The target is the flagellar protein FliT from Paenibacillus.

Target sequence: MDNYIEQLEKLTNLFMDSIEICSYEEVEEFITKRQSIVDFINMELQNKDVSTEDQKDRIKRVLGLDPVILKKMESLRLEAQEWLYNRRQAATQRSAYESNLSPGSILMDRRK

Starting binder sequence: LEELFSPFKSEEEIEAAFEEVKGDPEAGFDFFAKAFRAMQESGNYNLKLTNLTLKLISKFLSEFIKKVKNDQ

Folding the sequences together gives this model.
């Protein structure tokens, strides 16, 4: 039990140290690795029936970081939505320029 | 309101909810993010169910981002 809880703590804390710059692939990788550890902890709980107060507190402390992880995932989703919007705007502007119109006139109108 | 996003009580409930939204990554993300927050507010953390909920949220996030990057 304590070995798996230590692995859970170390994995989660290492991820939290770099969460500001992580990609969606890194988030998915972290959660997949964490699921494997969680599965072992649950098997141990089924076999023993008893965990100590220290073990429960350590697990609760790690799970207390999960709202921050969710906020990161929400941030990555918003970033992708903004990227798509900006790409579609650029494609619309580029299509207008292919008709030999002055790019300046179109850009000046959109800058207002 | 809270009743629509009550905490999951079993893996079977999570799997059933996943089947209802699995074709729509944005709806799936929103639904499971709300369910995760309801589980947090209840204060009754289940390690297995909480982590599975986060895993599904990350899966929908990845599917959405891949769709966005492949959509011209």
């Amino acid at each position: 039990m304590d070995n798996y809880i230590e692995q859970l703590e170390k994995l989660t804390n290492l991820f939290m140290d770099s969460i500001e710059i992580c990609s969606y692939e890194e988030v998915e990788e972290f959660i997949t690795k964490r699921q494997s550890i969680v599965d072992f902890i649950n098997m141990e709980l089924q076999n023993k029936d008893v965990s100590t107060e220290d073990q429960k507190d350590r697990i609760k402390r790690v799970l207390g970081l999960d709202p921050v992880i969710l906020k990161k995932m929400e941030s990555l989703r918003l970033e992708a939505q903004e990227w798509l919007y900006n790409r579609r705007q650029a494609a619309t502007q580029r299509s207008a320029y292919e008709s030999n119109l002055s790019p300046g006139s179109i850009l000046m109108d959109r800058r207002k | 309101l809270e009743e629509l996003f009550s905490p999951f009580k079993s893996e079977e409930e999570i799997e059933a909810a996943f089947e209802e939204v699995k074709g729509d990554p944005e709806a799936g993300f929103d639904f499971f993010a709300k369910a995760f927050r309801a589980m947090q507010e209840s204060g009754n953390y289940n390690l297995k169910l909480t982590n599975l909920t986060l895993k599904l949220i990350s899966k929908f996030l990845s599917e959405f981002i891949k769709k966005v990057k492949n959509d011209q």

The structures and effects described here come from a structural model, so they are plausible predictions that no measurement has verified.

With E26T/D30S/L61T/F64L, the binder's predicted hold on the target loosens sharply against the starting design, the first reference. On binder helix 2, E26 and D30 both give up salt bridges to target R77. On helix 3, L61 lies against target Y24, M73, L76 and R77, whereas threonine reaches only M73, and L64 loses the phenylalanine's contacts with target A80 and Q81. Lost charge pairing and lost packing may both contribute.

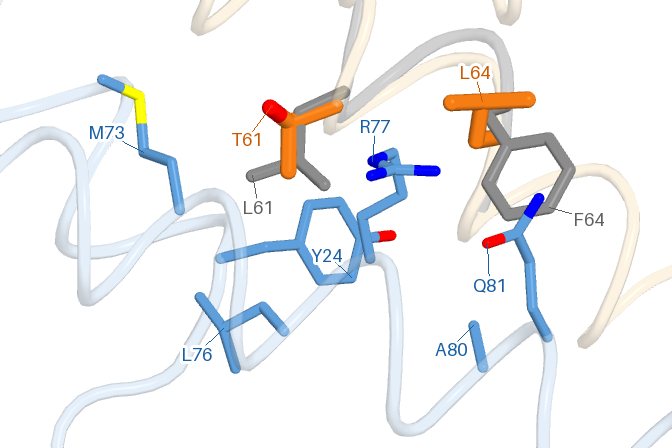
L61T and F64L near target Y24, M73, L76, R77, A80 and Q81, with old side chains gray, new ones orange and target residues blue. Here and below, any dashes link polar atoms that lie close in one sampled model; the description keeps to bonds found in a majority of the models.

Once R37K is in the sequence, predicted affinity is essentially unchanged. Like arginine, lysine at this helix 2 position rests on target L70 and forms a salt bridge with target E74. A long aliphatic stem ending in a positive charge apparently serves in either form.

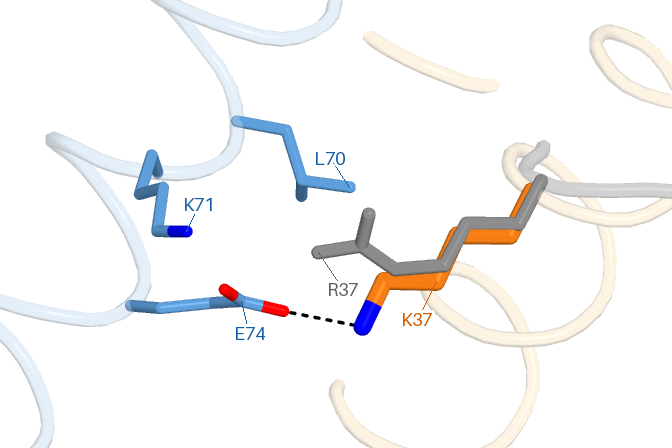
R37K with target L70, K71 and E74.

For the binder carrying E26D/Y45L/I57V/S58A, the modelled association is on par with the reference. D26 preserves the salt bridge to target R77, and leucine in the binder's loop covers target L63 as tyrosine does. On helix 3, the smaller V57 keeps target M73 but lets go of L70, while position 58 only grazes the target either way. The reference stays.

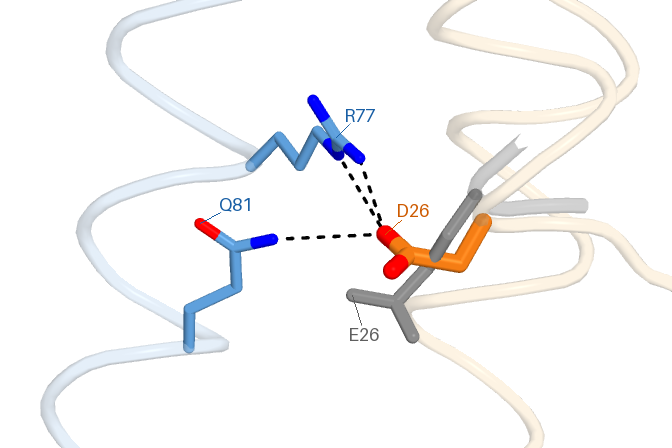
E26D with target R77 and Q81.

The E26D/L47P/F64D/V68L variant is predicted to keep its affinity. Near the start of helix 3, proline trades the leucine's contacts with target V38, I41 and I59 for one with target L45, retaining L63. D64 replaces aromatic packing with a salt bridge to target R77, which D26 also pairs with, and L68 adds target A80. Gains may offset losses, and nothing is carried forward.

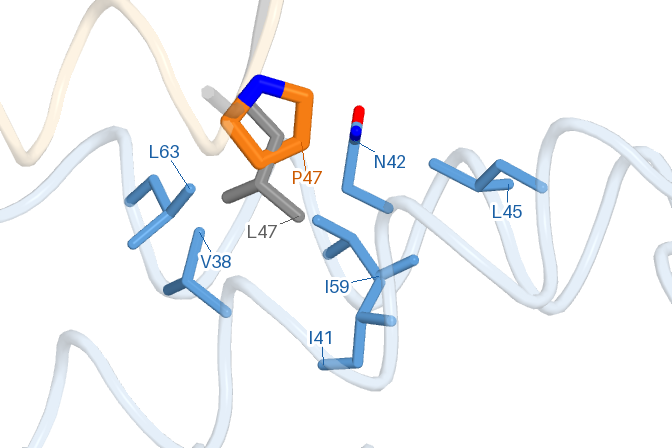
L47P with target V38, I41, N42, L45, I59 and L63.

The binder with E26M/L54Y/L61Y/S62R underperforms the reference by a wide margin in the prediction. M26 cannot pair with the charge of target R77, and Y61 loses target M73. Yet Y54 spreads from target D66 onto R34, I69 and M73, and R62 makes a salt bridge with target E28. These added contacts do not rescue the variant, perhaps because two tyrosines crowd helix 3 against the target.

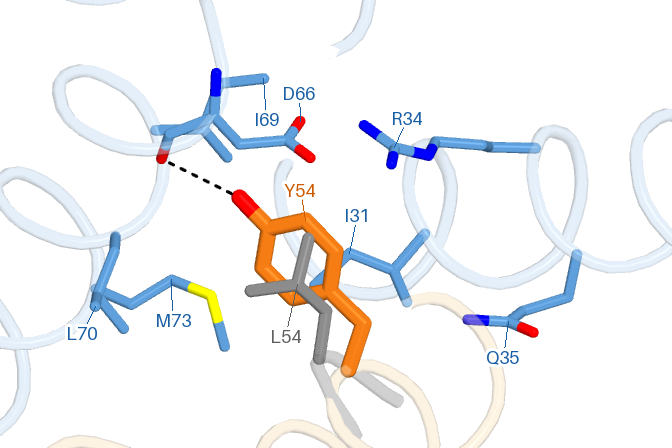
L54Y with target I31, R34, Q35, D66, I69, L70 and M73.

If the binder is given N51Q, it will likely bind the target better. On helix 3, asparagine hydrogen-bonds to target R34 and Q35 and touches V38. Glutamine keeps all of this, packs along R34 and Q35, and adds a hydrogen bond to the backbone of target I31. One extra methylene seems to give the same amide a better reach. This variant becomes the reference.

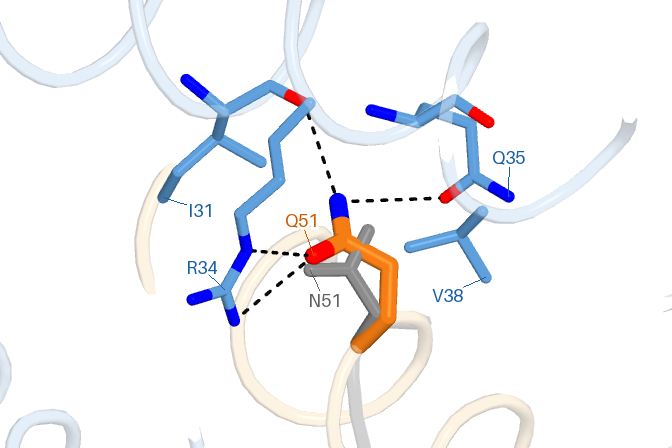
N51Q with target I31, R34, Q35 and V38.

With E3P/Q40F/F64Y/Q72N, the computed hold on the target tightens. On helix 2, Q40 only brushes target L63 and P67, whereas phenylalanine settles on both, a natural match for these nonpolar residues. Y64 retains the packing on target R77, A80 and Q81. The C-terminal N72 adds target L84 and a backbone hydrogen bond with R87, while P3 has no lasting target contact. No mutation can be credited alone, and all four join N51Q in the new reference.

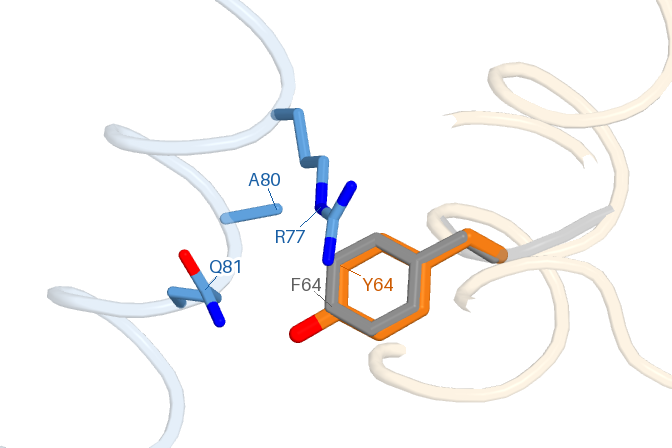
F64Y with target R77, A80 and Q81.

Once F36L is in the sequence, affinity is expected to stay about the same. On helix 2, F36 covers target D66, P67 and L70, while leucine keeps only L70. Binder F40, one turn away, picks up D66 and may compensate. The salt bridge from binder E26 to target R77 also disappears, with no evident net cost.

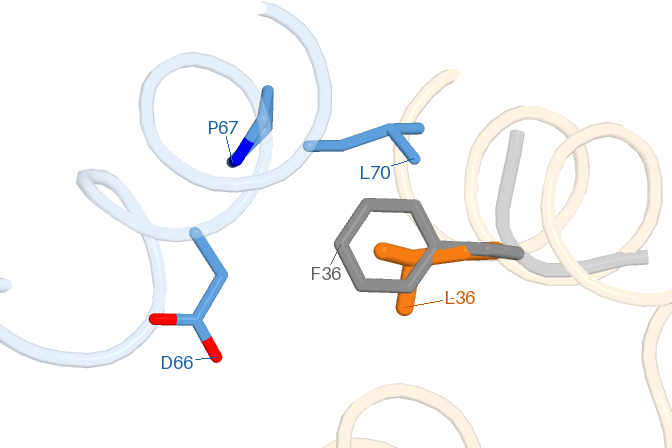
F36L with target D66, P67 and L70.

For the binder carrying E26S/F36L/R37Y/S62T, the predicted association is level with the reference. Y37 still lies on target L70 and replaces the salt bridge to E74 with a hydrogen bond. T62 reproduces the serine's contacts with target Y24 and E28, S26 holds target R77 through a backbone hydrogen bond, and F40 again takes over D66 beside L36. Charge at binder positions 26 and 37 thus looks dispensable here. The reference is retained.

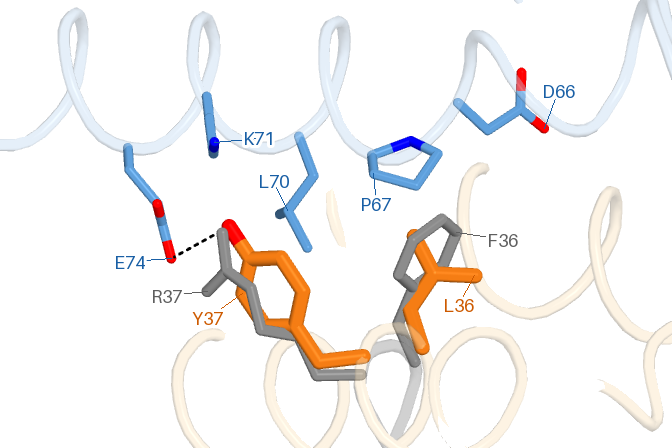
R37Y and F36L with target D66, P67, L70, K71 and E74.

The F36M/Y45W/S62H/V68F variant loses affinity in the model. M36 gives up target P67, and W45 stays on target K60 and L63 but lacks the backbone hydrogen bond to K60. H62 keeps the hydrogen bond to target E28. Late in helix 3, F68 touches only target L84, where valine also reaches W83. The larger rings may fit less well, though their effects cannot be separated.

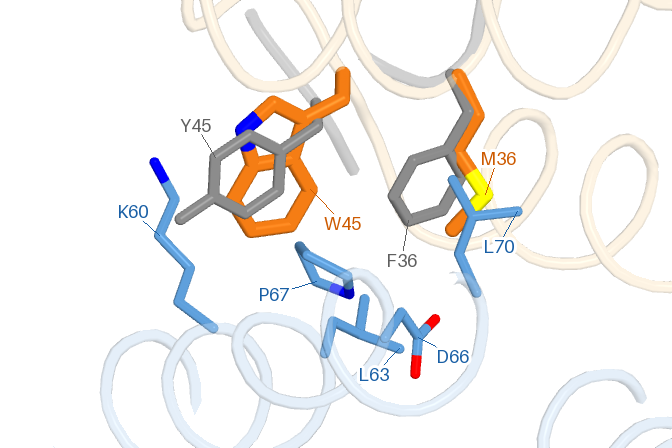
F36M and Y45W with target K60, L63, D66, P67 and L70.

The binder with I57Y is predicted to fall far behind the reference. Tyrosine touches the same target residues as isoleucine, L70 and M73, but the damage appears on helix 2: binder F29 loses target M73 and E74, and E26 loses its salt bridge. The bulky ring probably pushes that helix out of place. Valine was tolerated in an earlier combination, suggesting that position 57 has little room to grow.

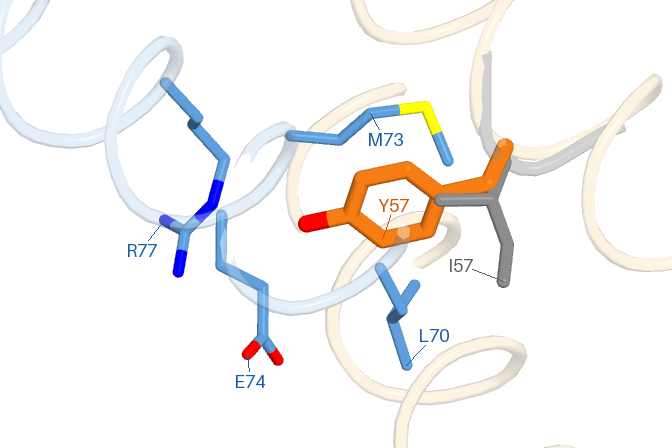
I57Y with target L70, M73, E74 and R77.

If the binder is given F36V/L47I/L61M/N72D, it will likely bind the target worse. V36 keeps only target L70, I47 loses target I41, and M61 exchanges target R77 for V27. D72 forms a salt bridge with target R87 but abandons the packing on W83 and L84. Binder A33 and F40 also lose target L70 and L63, respectively, so several small packing losses may be adding up.

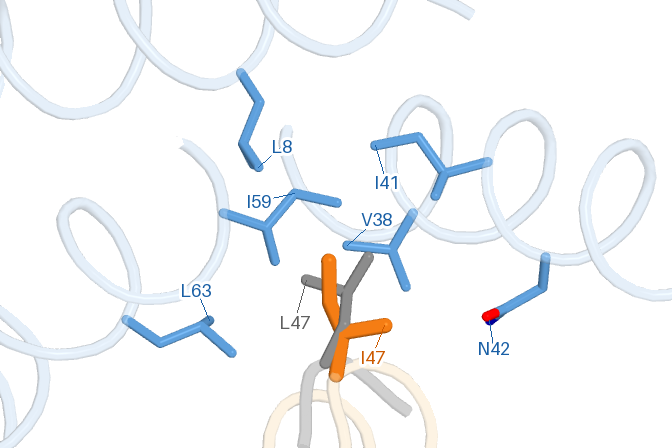
L47I with target L8, V38, I41, N42, I59 and L63.

With T50R/L61E/I65M/N72I, the modelled hold on the target loosens greatly. R50 gains a salt bridge to target D66, but E61 retains only M73 of the leucine's four target partners. M65 moves from target Y24 to A80, and I72 touches only R87. A carboxylate on the largely nonpolar patch under position 61 is a plausible cause, though it is not isolated here.

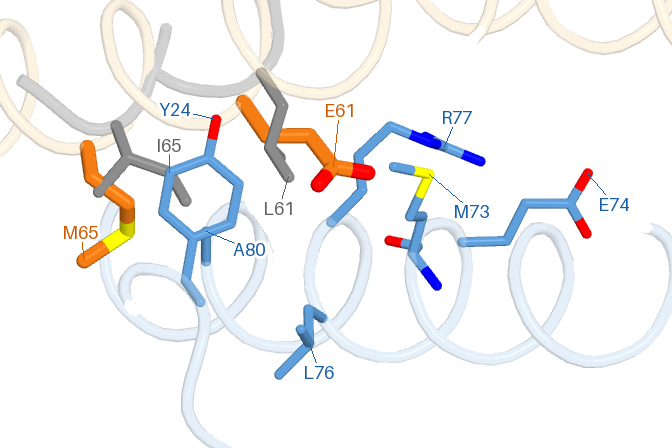
L61E and I65M with target Y24, M73, E74, L76, R77 and A80.

Once L61K is in the sequence, predicted affinity is much lower. The model cannot place this binder on the target with confidence, so no new contacts can be assigned. Lysine would bring a positive charge to the greasy surface of target Y24, M73 and L76, next to the positive R77. As a single mutation, it is the clearest sign that leucine matters here.

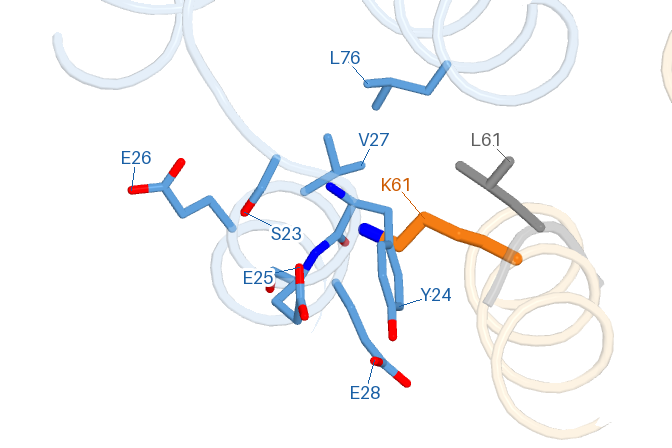
L61K, laid onto the reference pose, with target S23, Y24, E25, E26, V27, E28 and L76.

For the binder carrying Q51M/L61K/S62Q/Y64S, the computed association is strongly disfavored relative to the reference. The binder docks differently: M51, unable to make the glutamine's side-chain hydrogen bonds, sits on target Y24, E28, I31 and M73, and K61 shifts to target A80 and W83. Q62 and S64 make little contact. L61K alone could account for the decline, so the other mutations are hard to judge.

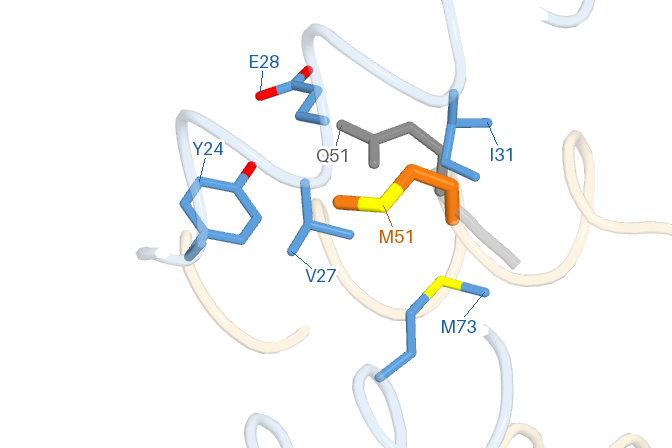
Q51M, with the reference binder laid onto the new pose, near target Y24, V27, E28, I31 and M73.

The F36H/S58V/L61K/I65T variant is predicted to lose much of its affinity. K61 stays against target Y24, L76 and R77 but loses M73. H36 drops target P67, and T65 leaves Y24. V58 gains packing on target E28, I31 and M73, which apparently cannot make up for the lysine and the other losses.

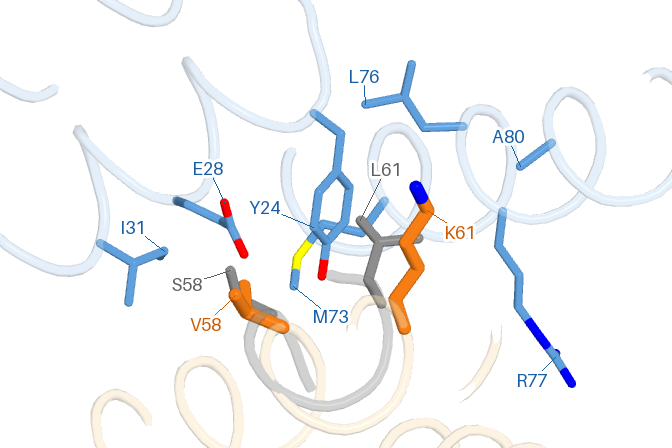
L61K and S58V with target Y24, E28, I31, M73, L76, R77 and A80.

The binder with V68L matches the reference in the prediction. Leucine keeps the valine's contacts with target W83 and L84 and extends to A80, while binder E26 loses its salt bridge to target R77. Either aliphatic side chain seems to suit this hydrophobic patch, and valine stays.

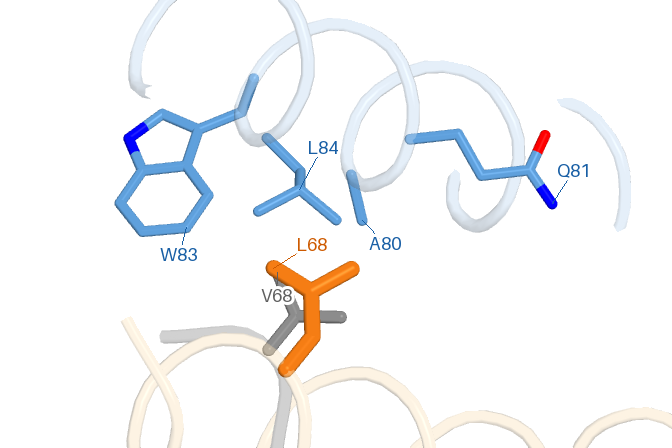
V68L with target A80, Q81, W83 and L84.

If the binder is given E26Q/Q51Y/L54H/I65W, it will likely bind the target far worse. Q26 loses the charge pairing with target R77, and Y51 trades the hydrogen bonds to target I31, R34 and Q35 for packing that extends to L63 and D66. H54 and W65 both reach more target residues, but binder A33 and F36 come away from target L70 and P67, respectively. The added bulk on helix 3 may be displacing helix 2.

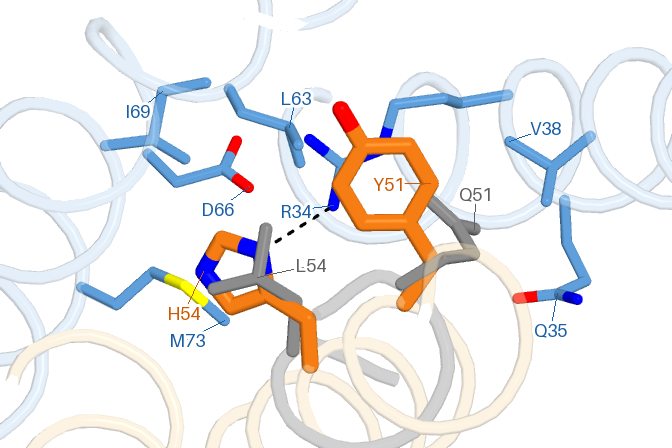
Q51Y and L54H with target R34, Q35, V38, L63, D66, I69 and M73.

The best design overall carries E3P/Q40F/N51Q/F64Y/Q72N. It is predicted to bind better than the starting design, with a confidently modelled interface.

Final binder sequence: LEPLFSPFKSEEEIEAAFEEVKGDPEAGFDFFAKAFRAMFESGNYNLKLTQLTLKLISKFLSEYIKKVKNDN

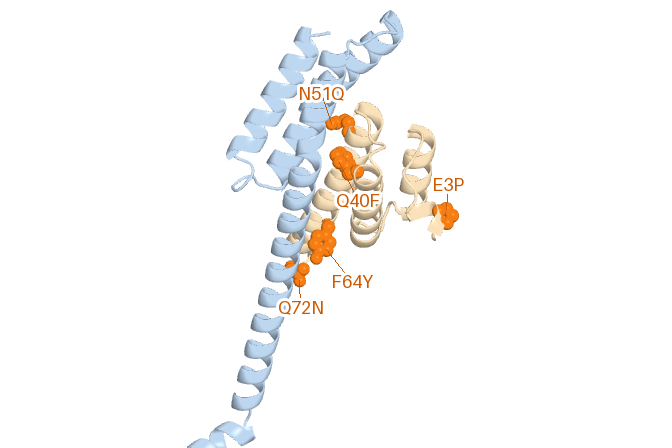
The final complex, with the target pale blue, the binder pale orange and the side chains that differ from the start as orange spheres.

The predictions favor a binder that lays closely fitting hydrophobic side chains from helices 2 and 3 along the target's helices. At the center are L61, against target Y24, M73, L76 and R77, and a compact aliphatic residue at 57, against L70 and M73, with binder F29 alongside. Glutamine is favored over asparagine at 51, where it hydrogen-bonds to target I31, R34 and Q35. F40 on target L63 and P67, Y64 on R77, A80 and Q81, and N72 on W83, L84 and R87 are favored as part of a group.

There is more freedom elsewhere: binder position 36 takes phenylalanine or leucine, 68 takes valine or leucine, and the salt bridges from 26 and 37 appear replaceable. The predictions argue against tyrosine at 57 and against lysine at 61, where every other substitution also appears only in weaker variants. They also discourage adding several bulky residues to helix 3 at once, since its new contacts can come at the expense of existing ones.